The site on this bacterial GxxExxY protein posed a mixed chemical problem. A helix displayed tyrosines and a valine, a neighboring strand offered a phenylalanine and backbone hydrogen-bonding groups, and charged residues lay at the rim. A binder had to cover the nonpolar surface while finding partners for the polar groups within it. All structures and outcomes described here were computed, and no binding was measured.

The target sequence was: MEEKILYKDESYELVGCAYRVFNSLGYGDHERIYGNAYVIELEEKGFKFKRELCCRRFHKGKQVGKYFLDFLVKKEHHIVVELKVGREIHLRFKKQVLQYLQATGIRLGIIFLFSPSGVVFERIIL

The starting nanobody (VHH) sequence was: EVQLVESGGGVVQPGGSLRLSCVASRITVSKQIMAWYRQTPGNQRDWLATIFSDGSTIYADSVKGRFTVSRDNAKNTVYLQMNSLRPEDTALYYCRDDDDSYWGQGTLVTVSS

Predicted starting complex, target first:
């Protein structure tokens, strides 16, 4: 019995993009460089996208902070994509993606980690 | 501990074929994202192919149409069928559990006349 993967075709294309960026750049570059390479991949694969998604946090109706996520991408469905360089995917990053999904109703986010030992990725599903 | 053991490497003439095997212990390959990589001296390991838990596959452009990743769940084994081999395919080939970042020891493939 195979599990169904939410937005499977788009999800696997986005994973392929991360693998190709890794083959080109490896590990050790600044996070911005991976983001710029990922843009090239998204364009080649025909995704529409926006960069630097602003996410605002509120307390009692007043803004108390903001953070940014890397991409909102789309072919048929909106998917949030967050890129990191490092050793592991920290819980804070997972929470930030989930908060954005909850605020917008978007159902899928993917975090790609470019690590010394390869690409690591995690799907966040609303 | 998790172990991934690659085998099936060897010397083959250009145009030839080889099938690599990756036998896993302490993980279930059908529940993981499993991938093949290769490495030449002085270079990083390059991604070649991935088999997802649902059996779907994706390939690097350099091997698409020539290499096929598959698995046998009863044997807890992932395979890489390599056809139409070229001298530039000469490398140390690694199996990896991409979910947990475990590597095998590698198996050497040499393509030469």

Residues were numbered sequentially along each chain, not by an antibody scheme. In the starting model, the binder's CDR2 lay across the target helix: F52 against Y12 and V15, S56 against Y12, and T50 and I58 against Y19. Binder D54 formed a salt bridge with target K8. On the strand, CDR1 residue I33 met target F121, and CDR3 residue R96 hydrogen-bonded to the V119 backbone. Each step was compared with the baseline, the best design up to that point. Mutated positions always refer to the binder.

Step 1 changed S to Y at position 56 and I to L at position 58, both in CDR2, and the modelled interaction got stronger. The new residues kept the old partners, target Y12 and Y19 respectively. Framework residue Q44 moved its hydrogen bond from the backbone of target F22 to that of Y27, and binder W47 settled against target N23. A larger ring or a differently branched side chain may have fitted the helix better, but their effects were not separated. Both mutations entered the baseline.

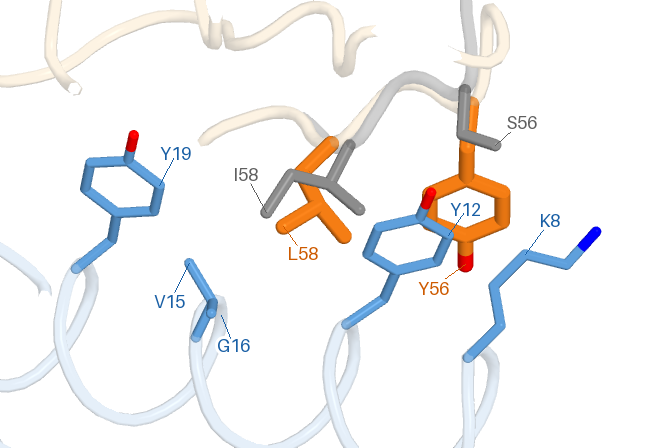
S to Y at position 56 and I to L at position 58 near target Y12 and Y19, with old side chains in gray, new ones in orange and target residues in blue. Dashes in these pictures mark polar contacts in a single prediction; the text counts only contacts that most of the models share.

Step 2 combined S to N at position 53 in CDR2 with R to Y at position 96 in CDR3. Predicted affinity was essentially unchanged. N53, like the serine, only skimmed the target's N-terminal loop, and Y96 lost the arginine's hydrogen bond to target V119. Binder D98 also lost its bond to target Y19, while binder Y37 and F52 gained contacts with target F22 and F121, respectively. Gains and losses may have cancelled, and neither mutation was kept.

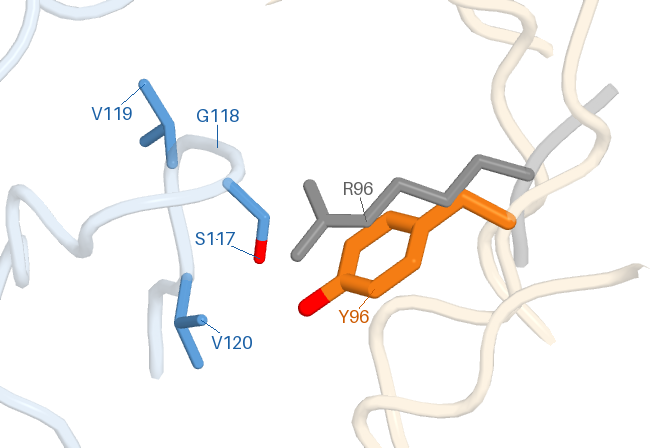
R to Y at position 96, beside target S117, G118, V119 and V120.

In step 3, I to T at position 33 and D to Q at position 99 gave stronger predicted binding. The smaller T33 still rested on target F121, which binder F52 now reached as well. Q99 in CDR3 brushed target V120, whereas the aspartate had no lasting partner. Extra room around F121 or removal of an unpaired charge could have explained the gain, which came despite loss of the salt bridge between binder D54 and target K8. The pair was carried forward.

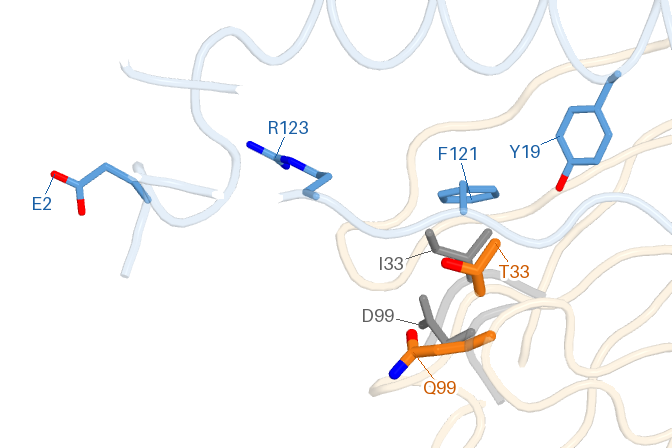
I to T at position 33 and D to Q at position 99, shown with target Y19, F121 and R123.

Step 4 introduced Y to N at position 56 and D to N at position 98, and the design was superior by the score. N56 stayed against target Y12. In CDR3, D98 had hydrogen-bonded to target Y19, whereas N98 lay against F121 and bonded to its backbone. Framework residue Y37 also engaged target F22, G118 and the V119 backbone. A neutral amide can donate as well as accept hydrogen bonds, which plausibly suited the strand, although the mutation was not tested alone. This design became the baseline.

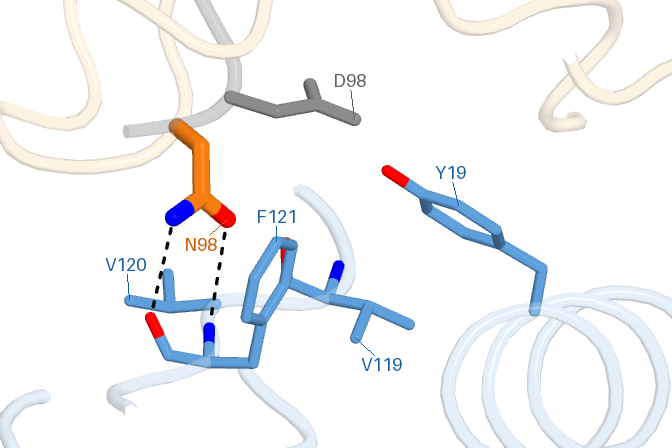
D to N at position 98, with target Y19, V119, V120 and F121.

Step 5 was a single mutation, R to Q at position 96, and predicted affinity was higher. In the baseline, the arginine had come to make only glancing contacts with the target between S115 and V120. Glutamine made a defined hydrogen bond to the V119 backbone. The shorter, uncharged side chain probably matched the distance to the strand better, and it was retained.

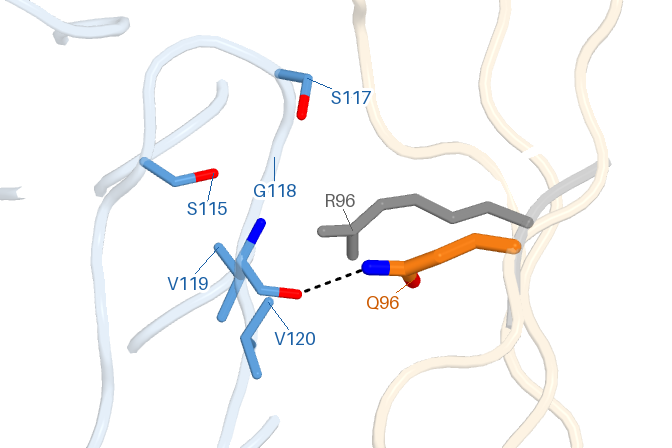
R to Q at position 96, alongside target S115 and S117 through V120.

N to K at position 56, in step 6, left the modelled interaction about as strong as before. Lysine leaned on target Y12 as asparagine had, and its added length and charge found no new partner. The baseline kept N56.

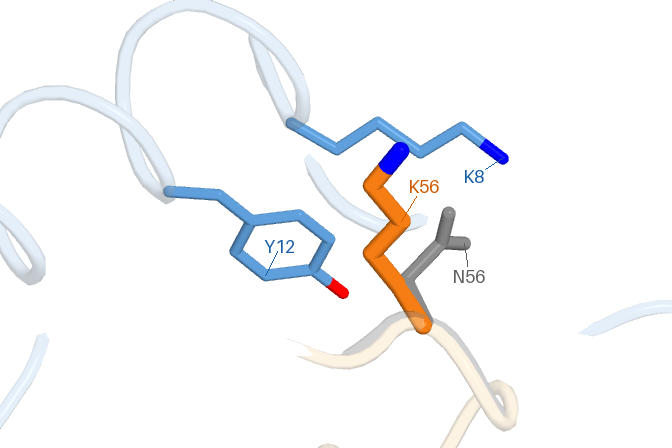
N to K at position 56, near target K8 and Y12.

Step 7 paired F to L at position 52 with Q to T at position 99, and predicted binding was weaker. F52 had spanned target Y12, V15 and F121, linking helix and strand, but leucine reached only Y12. Neither residue at position 99 held a persistent contact, so the lost ring was the likelier cause. The pair was discarded.

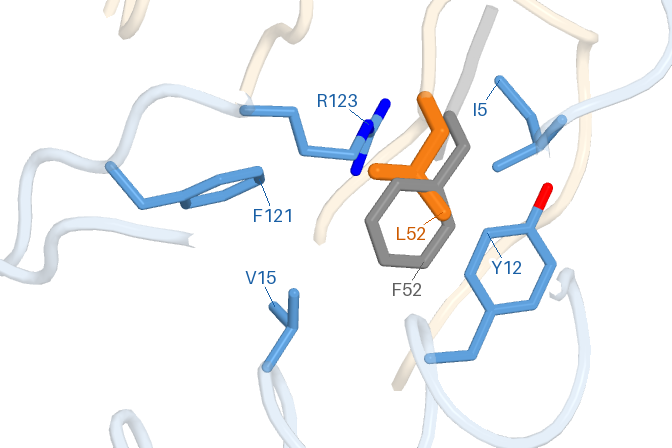
F to L at position 52, among target I5, Y12, V15 and F121.

Step 8 made F to L at position 52 alone, which was inferior by the score. Leucine contacted target Y12 and F121 this time but again missed V15, and framework residue R45 lost contact with target S117. This isolated the cost of the mutation and suggested that the broad phenyl ring filled the space more completely. F52 stayed.

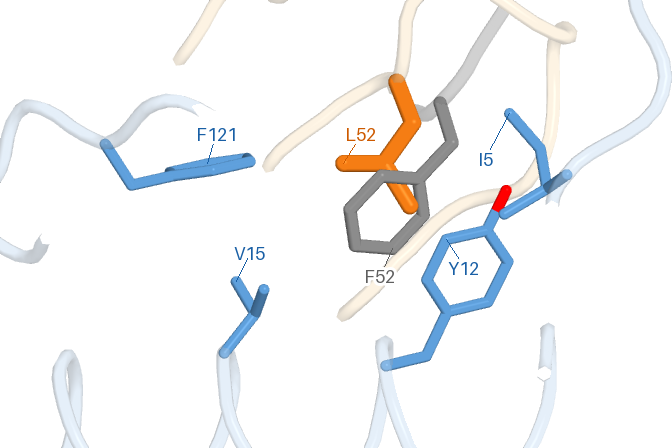
F to L at position 52 as a single mutation, with target Y12, V15 and F121.

In step 9, T to F at position 50 accompanied F to L at position 52. The design was far inferior by the score, and the binder could not be placed reliably on the target, so no new contacts could be read. T50 had both touched and hydrogen-bonded to target Y19. Phenylalanine lacked the hydroxyl and may have crowded that tyrosine, compounding the cost of L52. Both mutations were rejected.

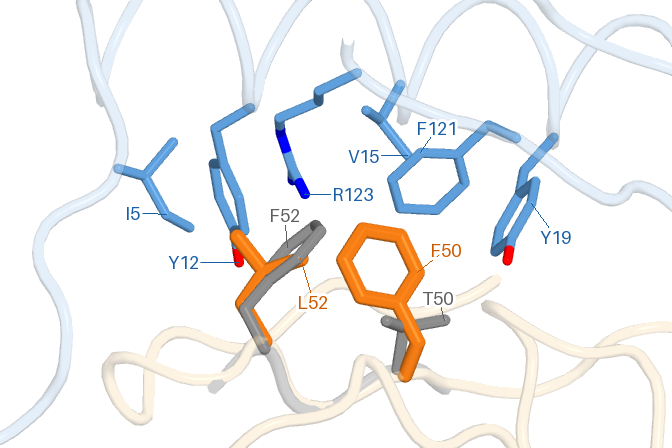
T to F at position 50 and F to L at position 52, shown with target Y12, V15, Y19 and F121.

Step 10 returned N to S at position 56, with no clear change in predicted affinity. Serine preserved the contact with target Y12, which suggested that this position needed little bulk. The baseline stood.

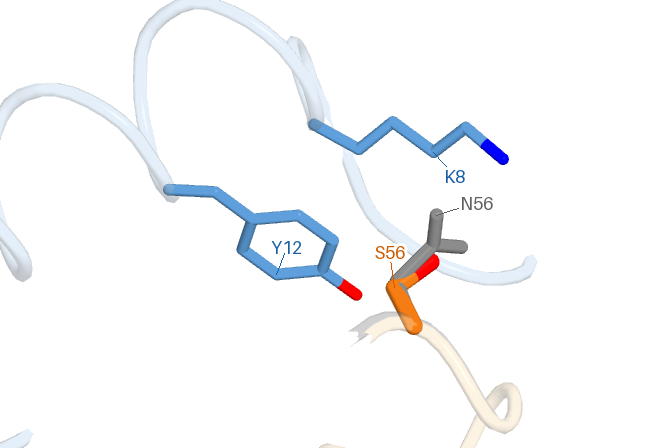
N to S at position 56, next to target K8 and Y12.

With S to F at position 53 and L to Q at position 58, in step 11, the modelled interaction got much weaker. F53 gained contacts with target I5 and R123. Q58, however, traded the leucine's nonpolar contacts with target Y12, V15 and Y19 for a hydrogen bond to the Y12 backbone. An amide was probably a poor cover for this hydrophobic patch, though F53 may have shared the blame. Neither was adopted.

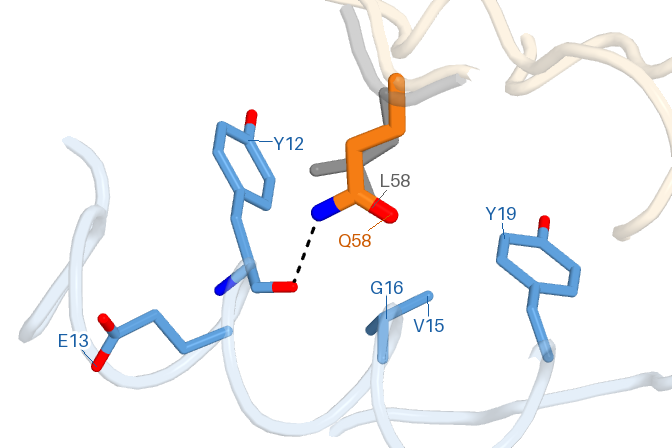
L to Q at position 58, facing target Y12, V15, G16 and Y19.

Step 12 changed D to N at position 54 and Q to M at position 99, and predicted binding was much weaker. N54 kept the aspartate's hydrogen bond to target Y12 but lost its contact with I5. M99 only grazed target V120, F121 and E122. These modest shifts did not explain so large a decline, and the baseline was unchanged.

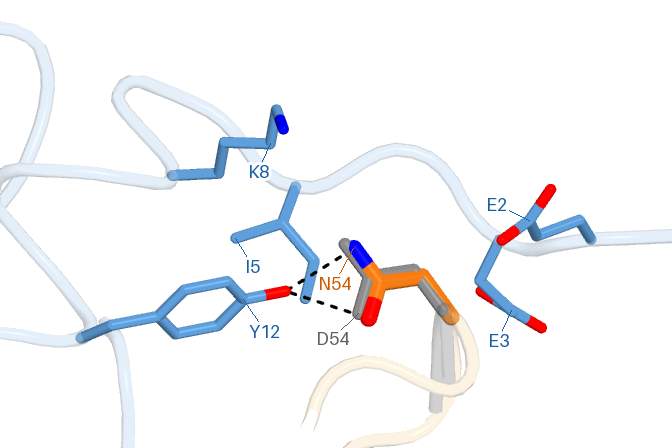
D to N at position 54, with target I5, K8 and Y12.

Step 13 brought S to M at position 53 and N to I at position 56, and the design was comparable by the score. M53 made only slight contact with target I5, and I56 took over the contact with Y12. The added hydrophobic surface apparently found little more to cover, and the mutations were set aside.

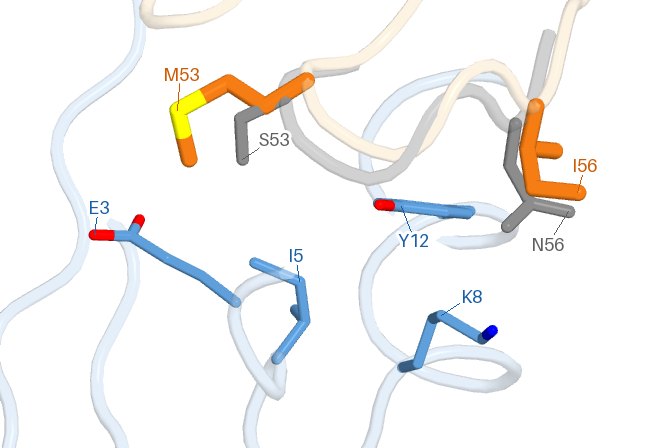
S to M at position 53 and N to I at position 56, near target I5 and Y12.

In step 14, S to Y at position 53 and N to L at position 56 gave lower predicted affinity. Y53 pressed against target I5, and L56 reached K8 as well as Y12, but binder L58 lost contact with target V15. Bulk at the rim may have shifted CDR2 on the helix. The pair was dropped.

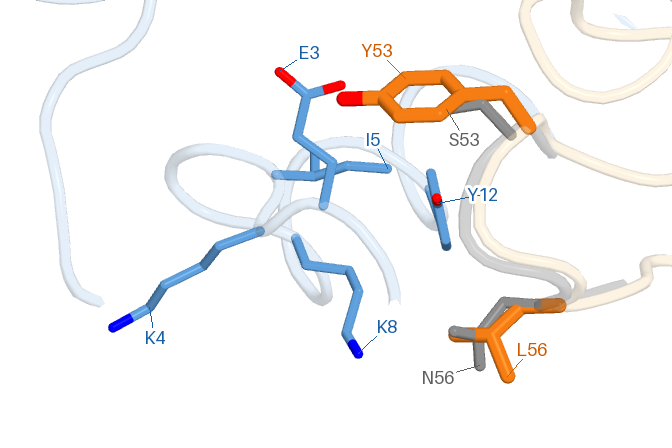
S to Y at position 53 and N to L at position 56, with target I5, K8 and Y12.

Step 15 combined D to N at position 54 with Q to H at position 99, and the modelled interaction got weaker. N54 kept both the contact with target I5 and the hydrogen bond to Y12, while H99 merely brushed V120, so the contacts offered no explanation. Both designs with N54 had declined, perhaps because a carboxylate accepted the tyrosine's hydrogen bond better, but each had also altered position 99. D54 and Q99 remained.

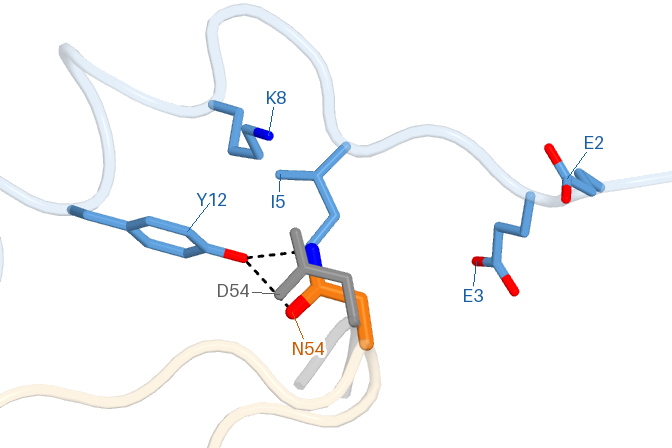
D to N at position 54, shown with target E2, I5, K8 and Y12.

Step 16 changed F to Y at position 52 and L to F at position 58. Predicted binding was weaker. Y52 held target Y12 but lost V15 and F121, while F58 contacted G16 and Y19 and gave up Y12 and V15. Neither ring now covered V15, which suggested that shape mattered more than added aromatic surface. The mutations were not kept.

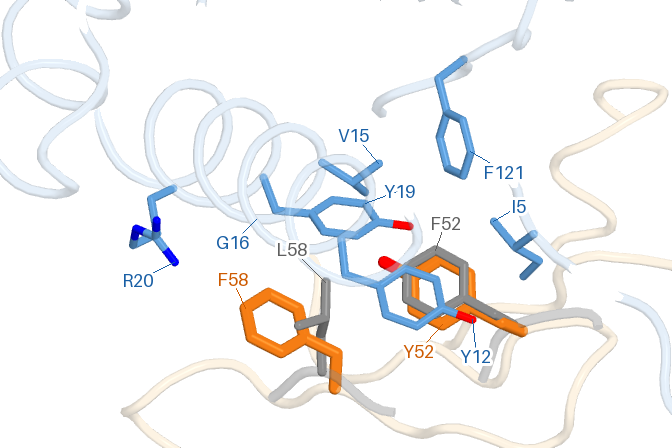
F to Y at position 52 and L to F at position 58, with target Y12, V15, G16, Y19 and F121.

The best design was therefore the one from step 5, which carried T33, N56, L58, Q96, N98 and Q99. Its interface was modelled with confidence, and its predicted affinity was far higher than that of the starting nanobody.

Its sequence was: EVQLVESGGGVVQPGGSLRLSCVASRITVSKQTMAWYRQTPGNQRDWLATIFSDGNTLYADSVKGRFTVSRDNAKNTVYLQMNSLRPEDTALYYCQDNQDSYWGQGTLVTVSS

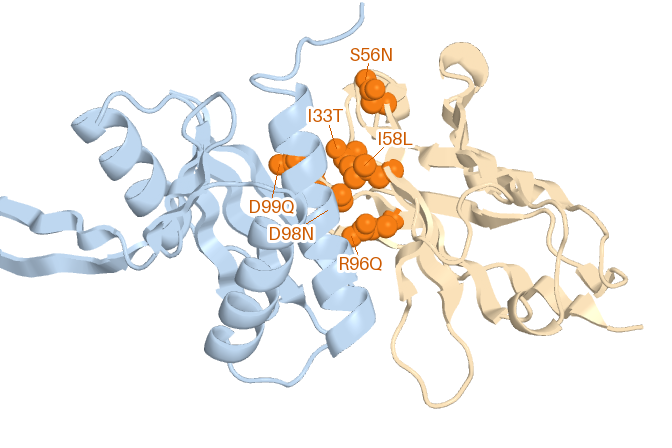
The final complex, with the target in pale blue, the binder in pale orange and the side chains that differ from the start as orange spheres.

Overall, the predictions favored close nonpolar cover of the target helix and neutral hydrogen bonding to the strand. On the helix side, they favored phenylalanine at binder position 52 to bridge target Y12, V15 and F121, leucine at 58 over Y12, V15 and Y19, threonine at 50 to bond to Y19, and aspartate at 54 to bond to Y12. On the strand side, they favored glutamine at 96 and asparagine at 98 for the V119 and F121 backbones, with threonine at 33 beside F121. Framework residues Y37, Q44, R45, W47 and W103 completed the interface, and position 56 tolerated varied side chains. The clearest mutation to avoid was leucine at 52. On the evidence of paired mutations only, the predictions also disfavored an aromatic ring at 50 or 53, tyrosine at 52, asparagine at 54, and glutamine or phenylalanine at 58.